Side-chain swaps in a minibinder against a Mycoplasma nucleosidase

The target was Mycoplasma 5'-methylthioadenosine/S-adenosylhomocysteine nucleosidase, with this sequence: MTLIIIAELQEIQLFFDIISKKLIYKLQNIQIYECIFNHQKFILTISGVGKSNATLALNMSINKYPNILNIINIGTAGSLDNKIEIANAFLINYSQYWDVDLTSLPNYKIGQLPSMPQHYLTSPNLNNFLKSKLNLEFKNSLSGDSFISKSIITNYDLKTFSLVDMESTALLQTCYLLNKDISIIKVVSDHIFKENNAKSYQENIKKCAKHILDILIKIFS

The starting design was a minibinder of 63 residues: MSGDKLTQEDIDAYRRRILELAARIAELEAAGDPADAGEIARLKAELDAVMDSLLRRWVRSNE

The predicted pose of the binder on its target:
């Protein structure tokens, strides 16, 4: 059984419109659907934005469907690299928290929680399957419950970390603890430190929505 | 603008066409015959046009 988990329905609205779906559970913004597309049954969870919503929704989904073996997160991300084109899509290799800093204590690295690793890996096997369906390069991401500032970004090598979101690292940490396979696909919606206008933002969202539809069609092909 | 809203018949037609195109593309790509490169490109362009059509319907329904 595959779980697709997303932050906001808008990110996959085009795919959602054409699939067979049944709402099974709703708790405010958290929604769990049983879905069918191309004769393949899967679970779709809408989590809401941010670490706490993502973690709660993922755990609720795994508890409700203990036969979930593979988890795919798909959604939008900001890019720290202005050379990455809007609507480009990437597989994530690993993610790290940018808003966790215990380095004032001995033996902690930036991004590291007590008794946890500094960064969290996606599943190599699930990534290999997705690469067989998609022609996506790998990037690494940073997650936090705020917009990352320019002063914080100086702590990171932009060749190592190029994408920013609010869910990836929390989803990976949850799967690390629960021993579940997860992959993450991110589509670039904006350049974090570049000014955007409302017109440009709307065109970016349209391009992302179309590319996410294409990706999801290929996953289930 | 009621004619722009997606009906269940419209949804079924989009799903059917998308799956037909995706299945044919996957079949040709799995075969790996270089002679199919032009046909694969044509099918990908058709799929792209179908997705654009669906996106335009979605944009209009939210205006």
């Amino acid at each position: 059984m595959t779980l697709i988990i997303i932050a906001e329905l808008q990110e996959i609205q085009l795919f959602f419109d054409i699939i067979s779906k049944k709402l099974i559970y709703k708790l405010q913004n958290i929604q769990i659907y049983e879905c069918i597309f191309n004769h393949q049954k899967f679970i779709l969870t809408i989590s809401g934005v941010g670490k706490s919503n993502a973690t709660l929704a993922l755990n609720m989904s795994i508890n409700k469907y203990p036969n979930i073996l593979n988890i795919i997160n798909i959604g939008t991300a900001g890019s720290l690299d202005n050379k990455i084109e809007i609507a480009n899509a990437f597989l994530i290799n690993y993610s790290q928290y940018w808003d966790v800093d215990l380095t004032s204590l001995p033996n902690y690295k930036i991004g590291q929680l007590p008794s946890m690793p500094q960064h969290y890996l996606t599943s190599p096997n699930l990534n290999n399957f997705l690469k067989s369906k998609l022609n996506l390069e790998f990037k690494n991401s940073l997650s936090g419950d705020s917009f990352i500032s320019k002063s914080i970004i100086t702590n990171y090598d932009l060749k190592t970390f190029s994408l920013v979101d609010m869910e990836s690292t929390a989803l990976l940490q949850t799967c690390y603890l629960l021993n579940k396979d997860i992959s993450i696909i991110k589509v670039v919606s904006d350049h974090i430190f570049k000014e955007n206008n409302a017109k440009s933002y709307q065109e970016n969202i349209k391009k992302c929505a179309k590319h996410i539809l294409d990706i999801l069609i290929k996953i289930f092909s | 603008m009621s004619g722009d809203k997606l009906t269940q018949e419209d949804i079924d037609a989009y799903r059917r066409r998308i799956l037909e195109l995706a299945a044919r593309i996957a079949e040709l790509e799995a075969a790996g015959d270089p002679a199919d490169a032009g046909e694969i490109a044509r099918l990908k362009a058709e799929l792209d046009a179908v997705m654009d059509s669906l996106l335009r319907r979605w944009v209009r329904s939210n205006e």

The site on the target was mostly helical. It combined hydrophobic residues (Leu14, Ile18, Leu213, Ile217 and, on a strand, Phe37) with polar and charged ones (Gln13, Asp17, Lys206, Lys210, Asp214 and, in a loop, Asn38). The binder's first helix lay against target Ile18, Phe37, Asn38 and Ile217, while its second ran past target Lys210 and Leu213 toward Leu14, Gln13 and Lys206. All structures and changes in binding described here were computed, and none was checked by experiment. Each round made one swap in the best design so far.

Round 1. Given the swap of binder tryptophan 58 to arginine, the variant was expected to fall short of the starting design in binding. On the second helix, Trp58 had rested against target Gln13 and Leu14. Arginine kept Gln13 and formed a salt bridge with target Asp17, but let go of Leu14. Binder Met51 traded target Asp214 for Leu14, and binder Ile18 and Leu19 lost target Ile217 and Asn38, respectively. That wider shift may have cost more than the salt bridge supplied.

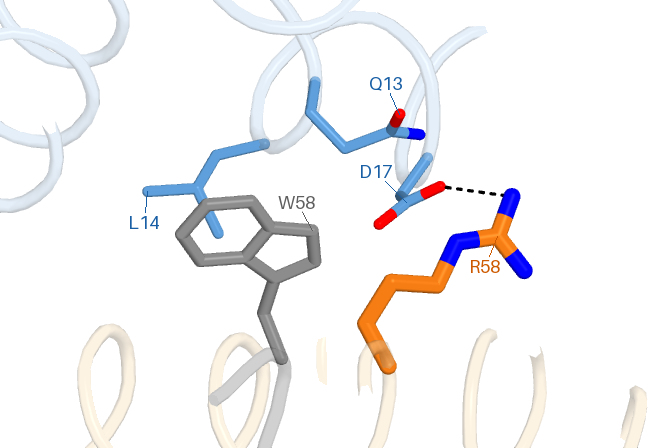
Tryptophan 58 to arginine, with the old side chain in gray, the new one in orange, and target Gln13, Leu14 and Asp17 in blue. Here and below, any dashes link polar atoms that lie close in one sampled model; a bond that most other predictions lack is treated as absent in the text.

Round 2. The predicted effect of swapping binder leucine 47 to valine was much weaker binding. Leu47, on the second helix, had no lasting contact with the target, yet the variant could not be placed reliably. Direct contacts did not explain this. Valine is shorter and less suited to helices, so it may have undermined the binder's own fold.

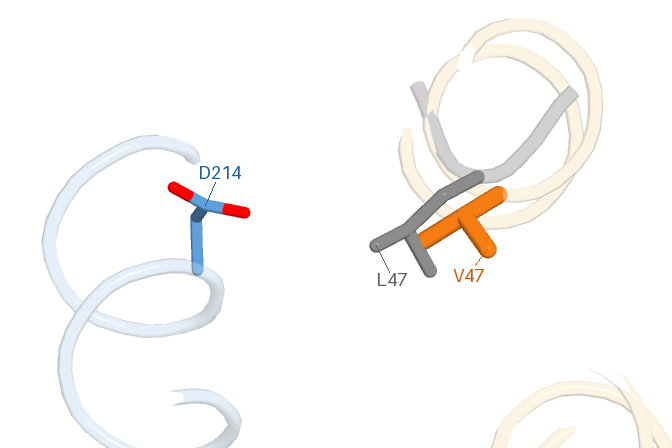
Leucine 47 to valine, shown with target Asp214.

Round 3. Following the swap of binder leucine 55 to glycine, modelled binding was sharply reduced. Leu55 had reached from the second helix to target Leu14 and Lys206, and without it no convincing complex emerged. Glycine has no side chain and makes a helix more flexible, so both packing and backbone support probably suffered.

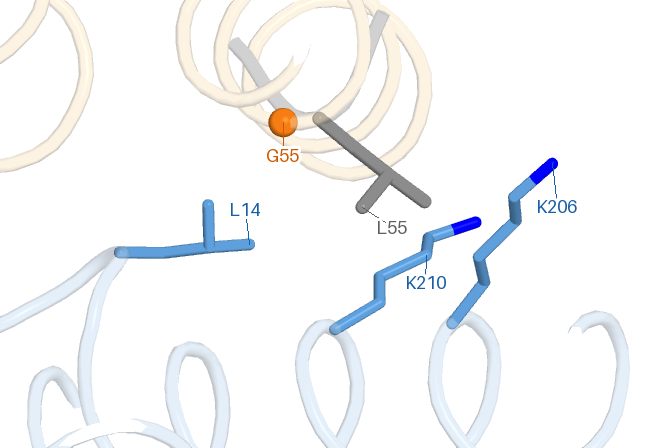
Leucine 55 to glycine, overlaid on the earlier design's pose beside target Leu14, Lys206 and Lys210.

Round 4. According to the model, swapping binder arginine 15 to alanine likely diminished binding. Arg15, on the first helix, had donated a hydrogen bond to the backbone of target Ile18. Alanine still touched that residue, but a methyl group offers neither hydrogen bonding nor reach, which plausibly accounted for the loss.

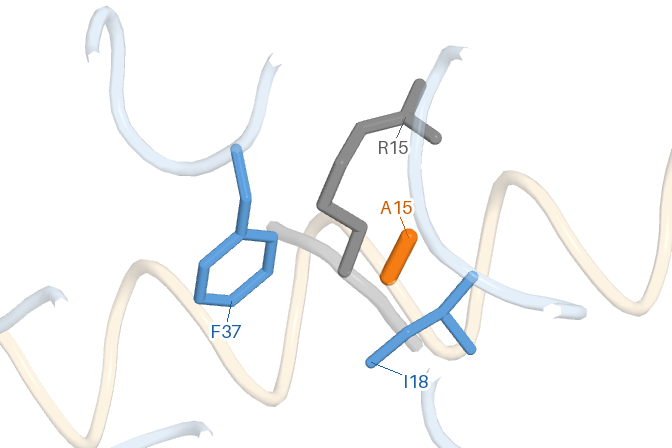
Arginine 15 to alanine, near target Ile18 and Phe37.

Round 5. The computed outcome of swapping binder aspartate 48 to glutamine was a loss of binding. Asp48, on the second helix, had formed a salt bridge with target Lys210. Glutamine made a hydrogen bond to the same lysine, suggesting that a neutral polar partner could not fully replace a negative charge.

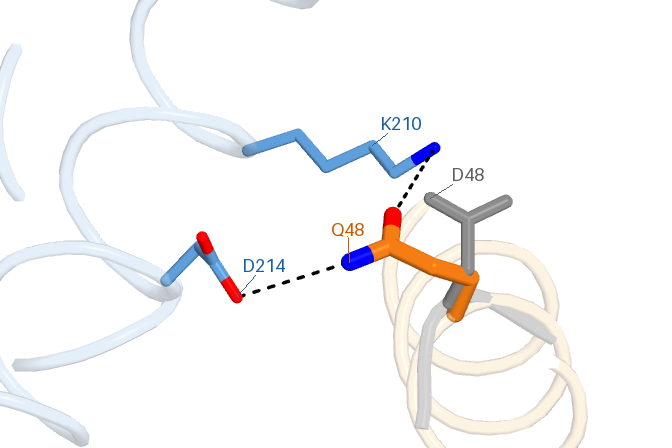
Aspartate 48 to glutamine, with target Lys210 and Asp214.

Round 6. Given the swap of binder isoleucine 11 to leucine, the variant was expected to surpass the starting design in binding. Ile11, on the first helix, had only grazed target Asp17 and Ile18, whereas leucine settled against Asp17. Leucine branches farther from the backbone and is more at home in a helix, and either property may have improved the fit. This variant became the best design so far, and Leu11 was carried forward.

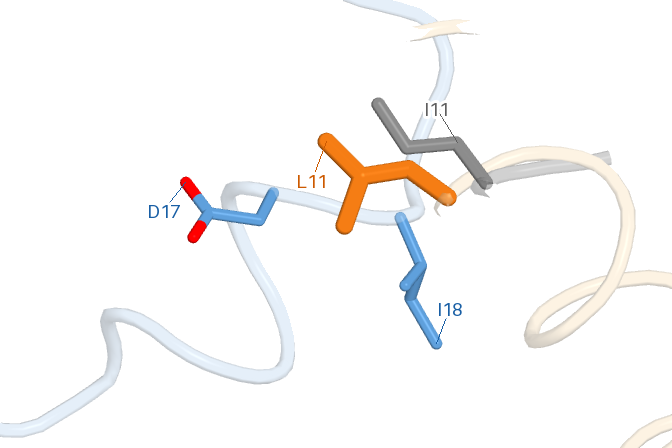
Isoleucine 11 to leucine, beside target Asp17 and Ile18.

Round 7. The predicted effect of swapping binder methionine 51 to phenylalanine was weaker binding than in the Leu11 design. Met51, on the second helix, had nestled among target Lys210, Leu213 and Asp214. The ring kept these partners and added target Ile217, but binder Asp52 stopped packing against Lys210. A flexible chain apparently suited this spot better than a rigid ring, despite the ring's added reach.

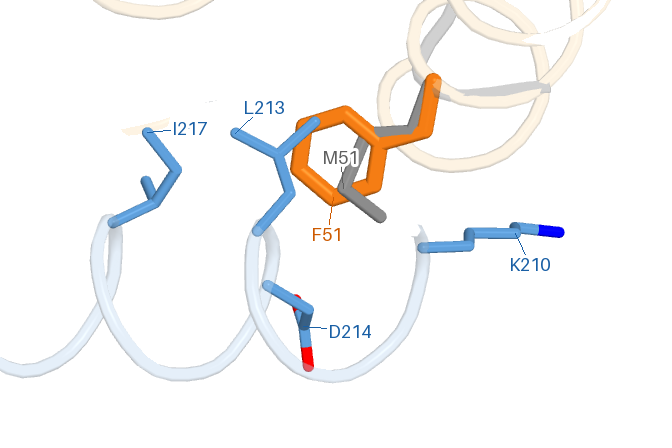
Methionine 51 to phenylalanine, among target Lys210, Leu213, Asp214 and Ile217.

Round 8. Following the swap of binder arginine 15 to methionine, computed binding was greatly reduced. In the best design so far, Arg15 lay against target Ile18; methionine turned to target Phe37 instead. Binder Trp58 gained a hydrogen bond to target Asp17, but binder Leu11 lost Asp17 and binder Met51 lost target Lys210. Together with the alanine result, this suggested that arginine helped seat the binder in a way these nonpolar replacements could not.

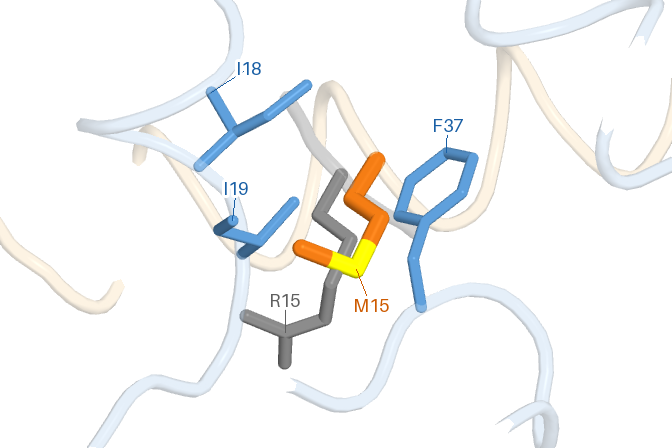
Arginine 15 to methionine, with target Ile18, Ile19 and Phe37.

Round 9. From what the model said, swapping binder leucine 55 to isoleucine likely diminished binding severely. Leucine had fitted against target Leu14 and Lys206, but its isomer yielded no dependable bound arrangement. Being hydrophobic and the same size was evidently not enough, and the position of the branch probably mattered.

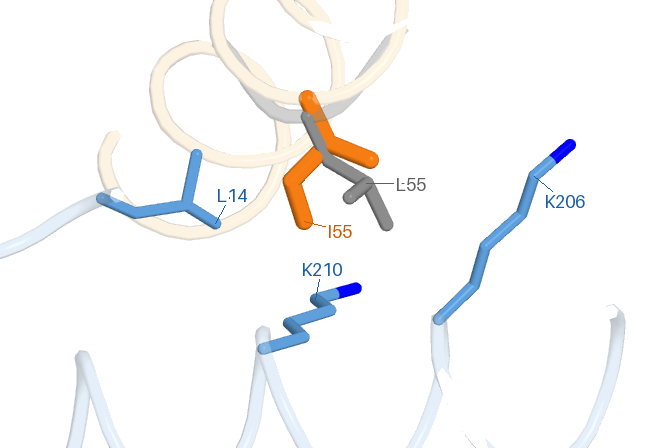
Leucine 55 to isoleucine, near target Leu14, Lys206 and Lys210.

Round 10. The predicted outcome of swapping binder aspartate 48 to phenylalanine was a large loss of binding. The swap removed the charge that had paired with target Lys210, and the binder's placement became uncertain. A bulky nonpolar ring could not even offer glutamine's hydrogen bond, which may explain the steeper drop.

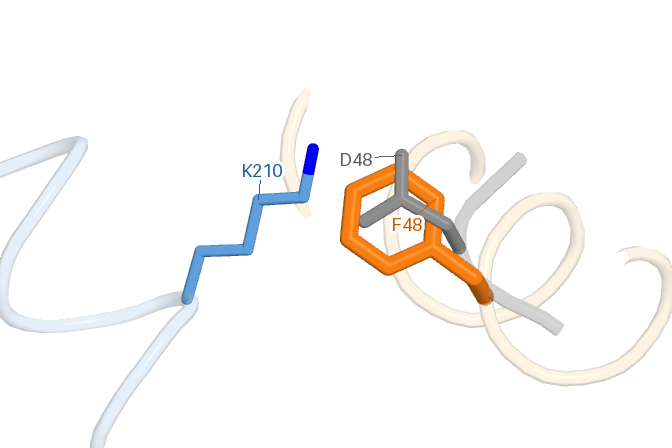
Aspartate 48 to phenylalanine, shown with target Lys210.

Round 11. Given the swap of binder tryptophan 58 to histidine, the variant was expected to roughly equal the best design so far in binding. In that design, Trp58 touched target Gln13, Leu14 and Lys206. The smaller histidine gave up Lys206, kept the others and hydrogen bonded to target Asp17. The polar gain seemed to offset the lost packing, and the swap was not kept.

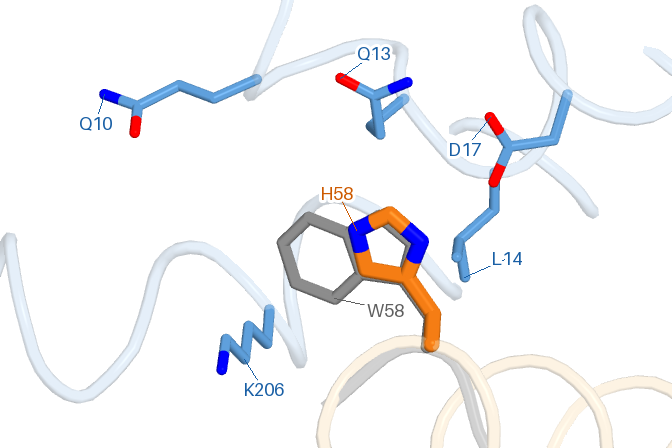
Tryptophan 58 to histidine, among target Gln10, Gln13, Leu14, Asp17 and Lys206.

Round 12. The modelled effect of swapping binder leucine 19 to phenylalanine was far weaker binding. Leu19, on the first helix, had leaned on target Phe37 and Asn38. Although aromatic rings often pack well together, this variant found no well-defined position on the target. The space beside Phe37 may have been too tight for a ring.

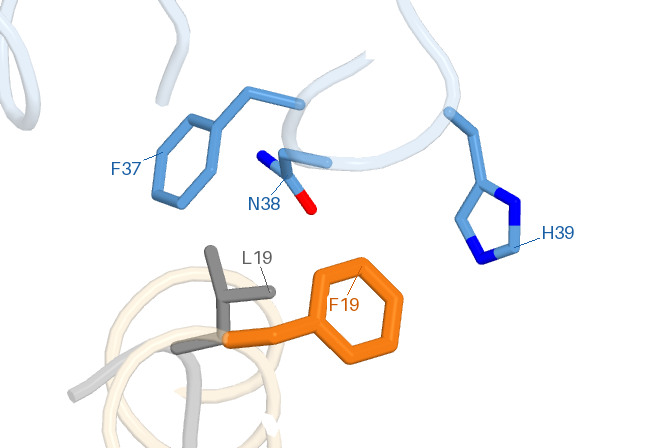
Leucine 19 to phenylalanine, beside target Phe37, Asn38 and His39.

Round 13. Following the swap of binder leucine 55 to glutamine, predicted binding was reduced. Glutamine retained the contacts with target Leu14 and Lys206 and added a hydrogen bond to the Lys206 backbone. Binder Arg15 also reached target Phe37, and binder Trp58 hydrogen bonded to target Asp17. The cost of taking a polar amide out of water probably outweighed these gains, though glutamine did less harm here than glycine or isoleucine had.

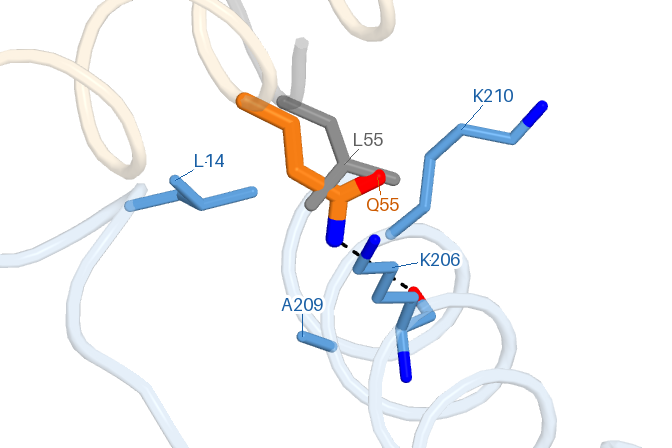
Leucine 55 to glutamine, with target Leu14, Lys206, Ala209 and Lys210.

Round 14. According to the model, swapping binder tryptophan 58 to arginine, now in the Leu11 design, likely enhanced binding. Arginine gave up tryptophan's contact with target Lys206, but held both Gln13 and Leu14 while forming a salt bridge with target Asp17. The losses elsewhere seen in round 1 did not recur. The two arginine variants differed only at position 11, so Leu11, which also touched Asp17, may have let the bridge form without shifting the binder. The variant with Leu11 and Arg58 became the best design so far.

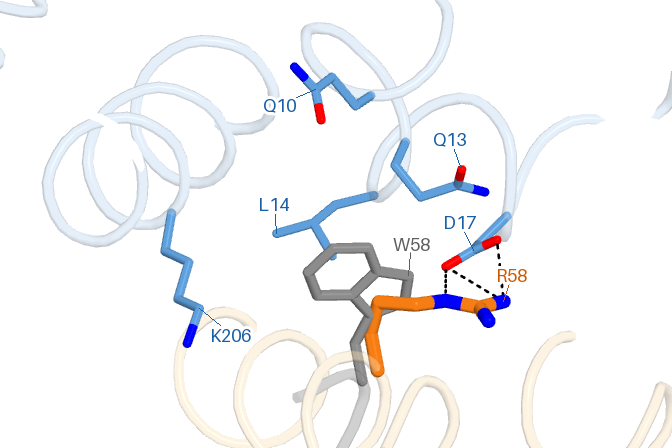
Tryptophan 58 to arginine, among target Gln10, Gln13, Leu14, Asp17 and Lys206.

Round 15. The computed outcome of swapping binder valine 59 to glutamate was a large loss of binding. Val59, late in the second helix, had packed against target Lys206, and glutamate replaced this with a salt bridge. Meanwhile binder Ile18, Leu19 and Met51 parted from target Ile217, Asn38 and Asp214, respectively. As in round 1, a new charge pair seemed to come at the expense of the overall fit.

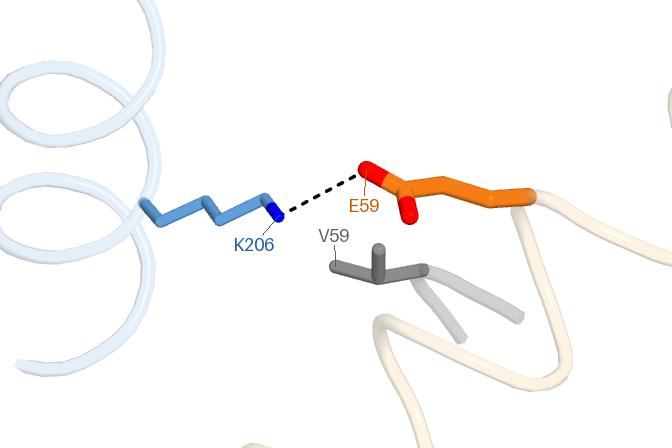
Valine 59 to glutamate, next to target Lys206.

Round 16. Given the swap of binder aspartate 48 to glutamate, the variant was expected to bind about as well as the best design so far. The longer acid preserved the salt bridge with target Lys210, although binder Asp52 no longer packed against that lysine. Set beside glutamine and phenylalanine, this suggested that charge mattered more than exact length. Asp48 stayed.

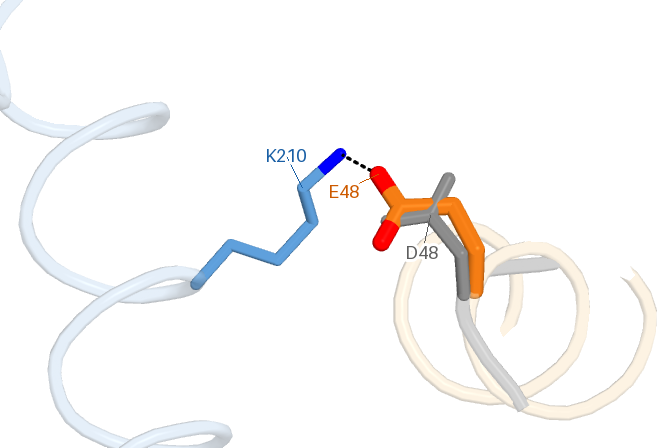
Aspartate 48 to glutamate, next to target Lys210.

Round 17. The predicted effect of swapping binder serine 53 to glutamate was much weaker binding. Neither side chain at this second-helix position made persistent contact with the target. Even so, binder Ile18 ceded target Ile217 to binder Ala22, binder Leu19 lost target Asn38, and binder Met51 moved from target Asp214 to Leu14. The binder appeared to have shifted, but the contacts did not reveal why.

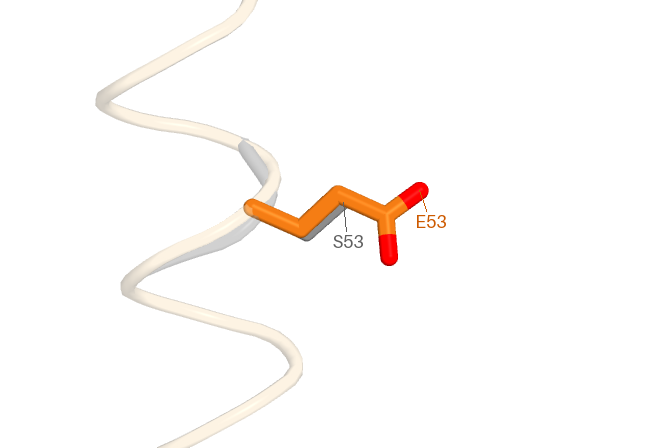
Serine 53 to glutamate, with the earlier binder overlaid on the new pose and no target residue near enough to draw.

The best design overall came from round 14 and combined isoleucine 11 to leucine with tryptophan 58 to arginine: MSGDKLTQEDLDAYRRRILELAARIAELEAAGDPADAGEIARLKAELDAVMDSLLRRRVRSNE

It was predicted to bind far better than the starting design, and its interface was modelled with confidence.

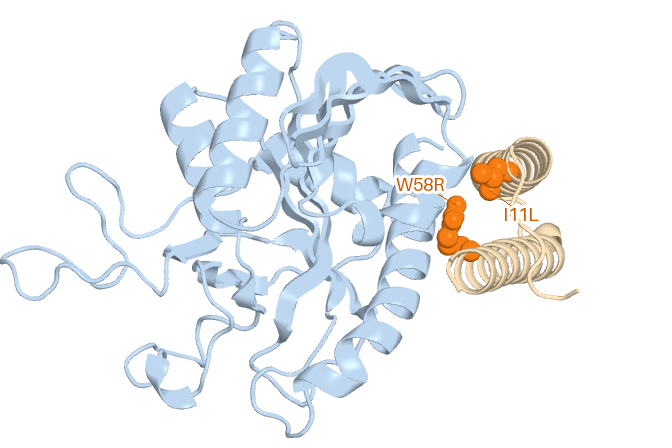
The final complex, with the target in pale blue, the binder in pale orange, and the changed side chains, Leu11 and Arg58, as orange spheres.

Against this target, the predictions favored closely fitted nonpolar side chains across both binder helices: Leu55 against target Leu14 and Lys206, flexible Met51 against target Lys210, Leu213 and Asp214, Leu19 against target Phe37 and Asn38, and Val59 against target Lys206. They also favored an acid at binder position 48 for target Lys210, and arginine at binder position 15 beside target Ile18. Target Asp17 was best served by binder Leu11 and Arg58 together, with the arginine helping only once the leucine was present. Binder Ile18, Asp52 and Leu54 also contacted the target, but were never varied.

The predictions disfavored phenylalanine at binder positions 19, 48 and 51, removal of the charge at 15 or 48, and every replacement tried for Leu55. They also went against valine at 47 and glutamate at 53, both outside the contact surface, and glutamate at 59. The designs they preferred added a contact while leaving the packing across the rest of the site in place.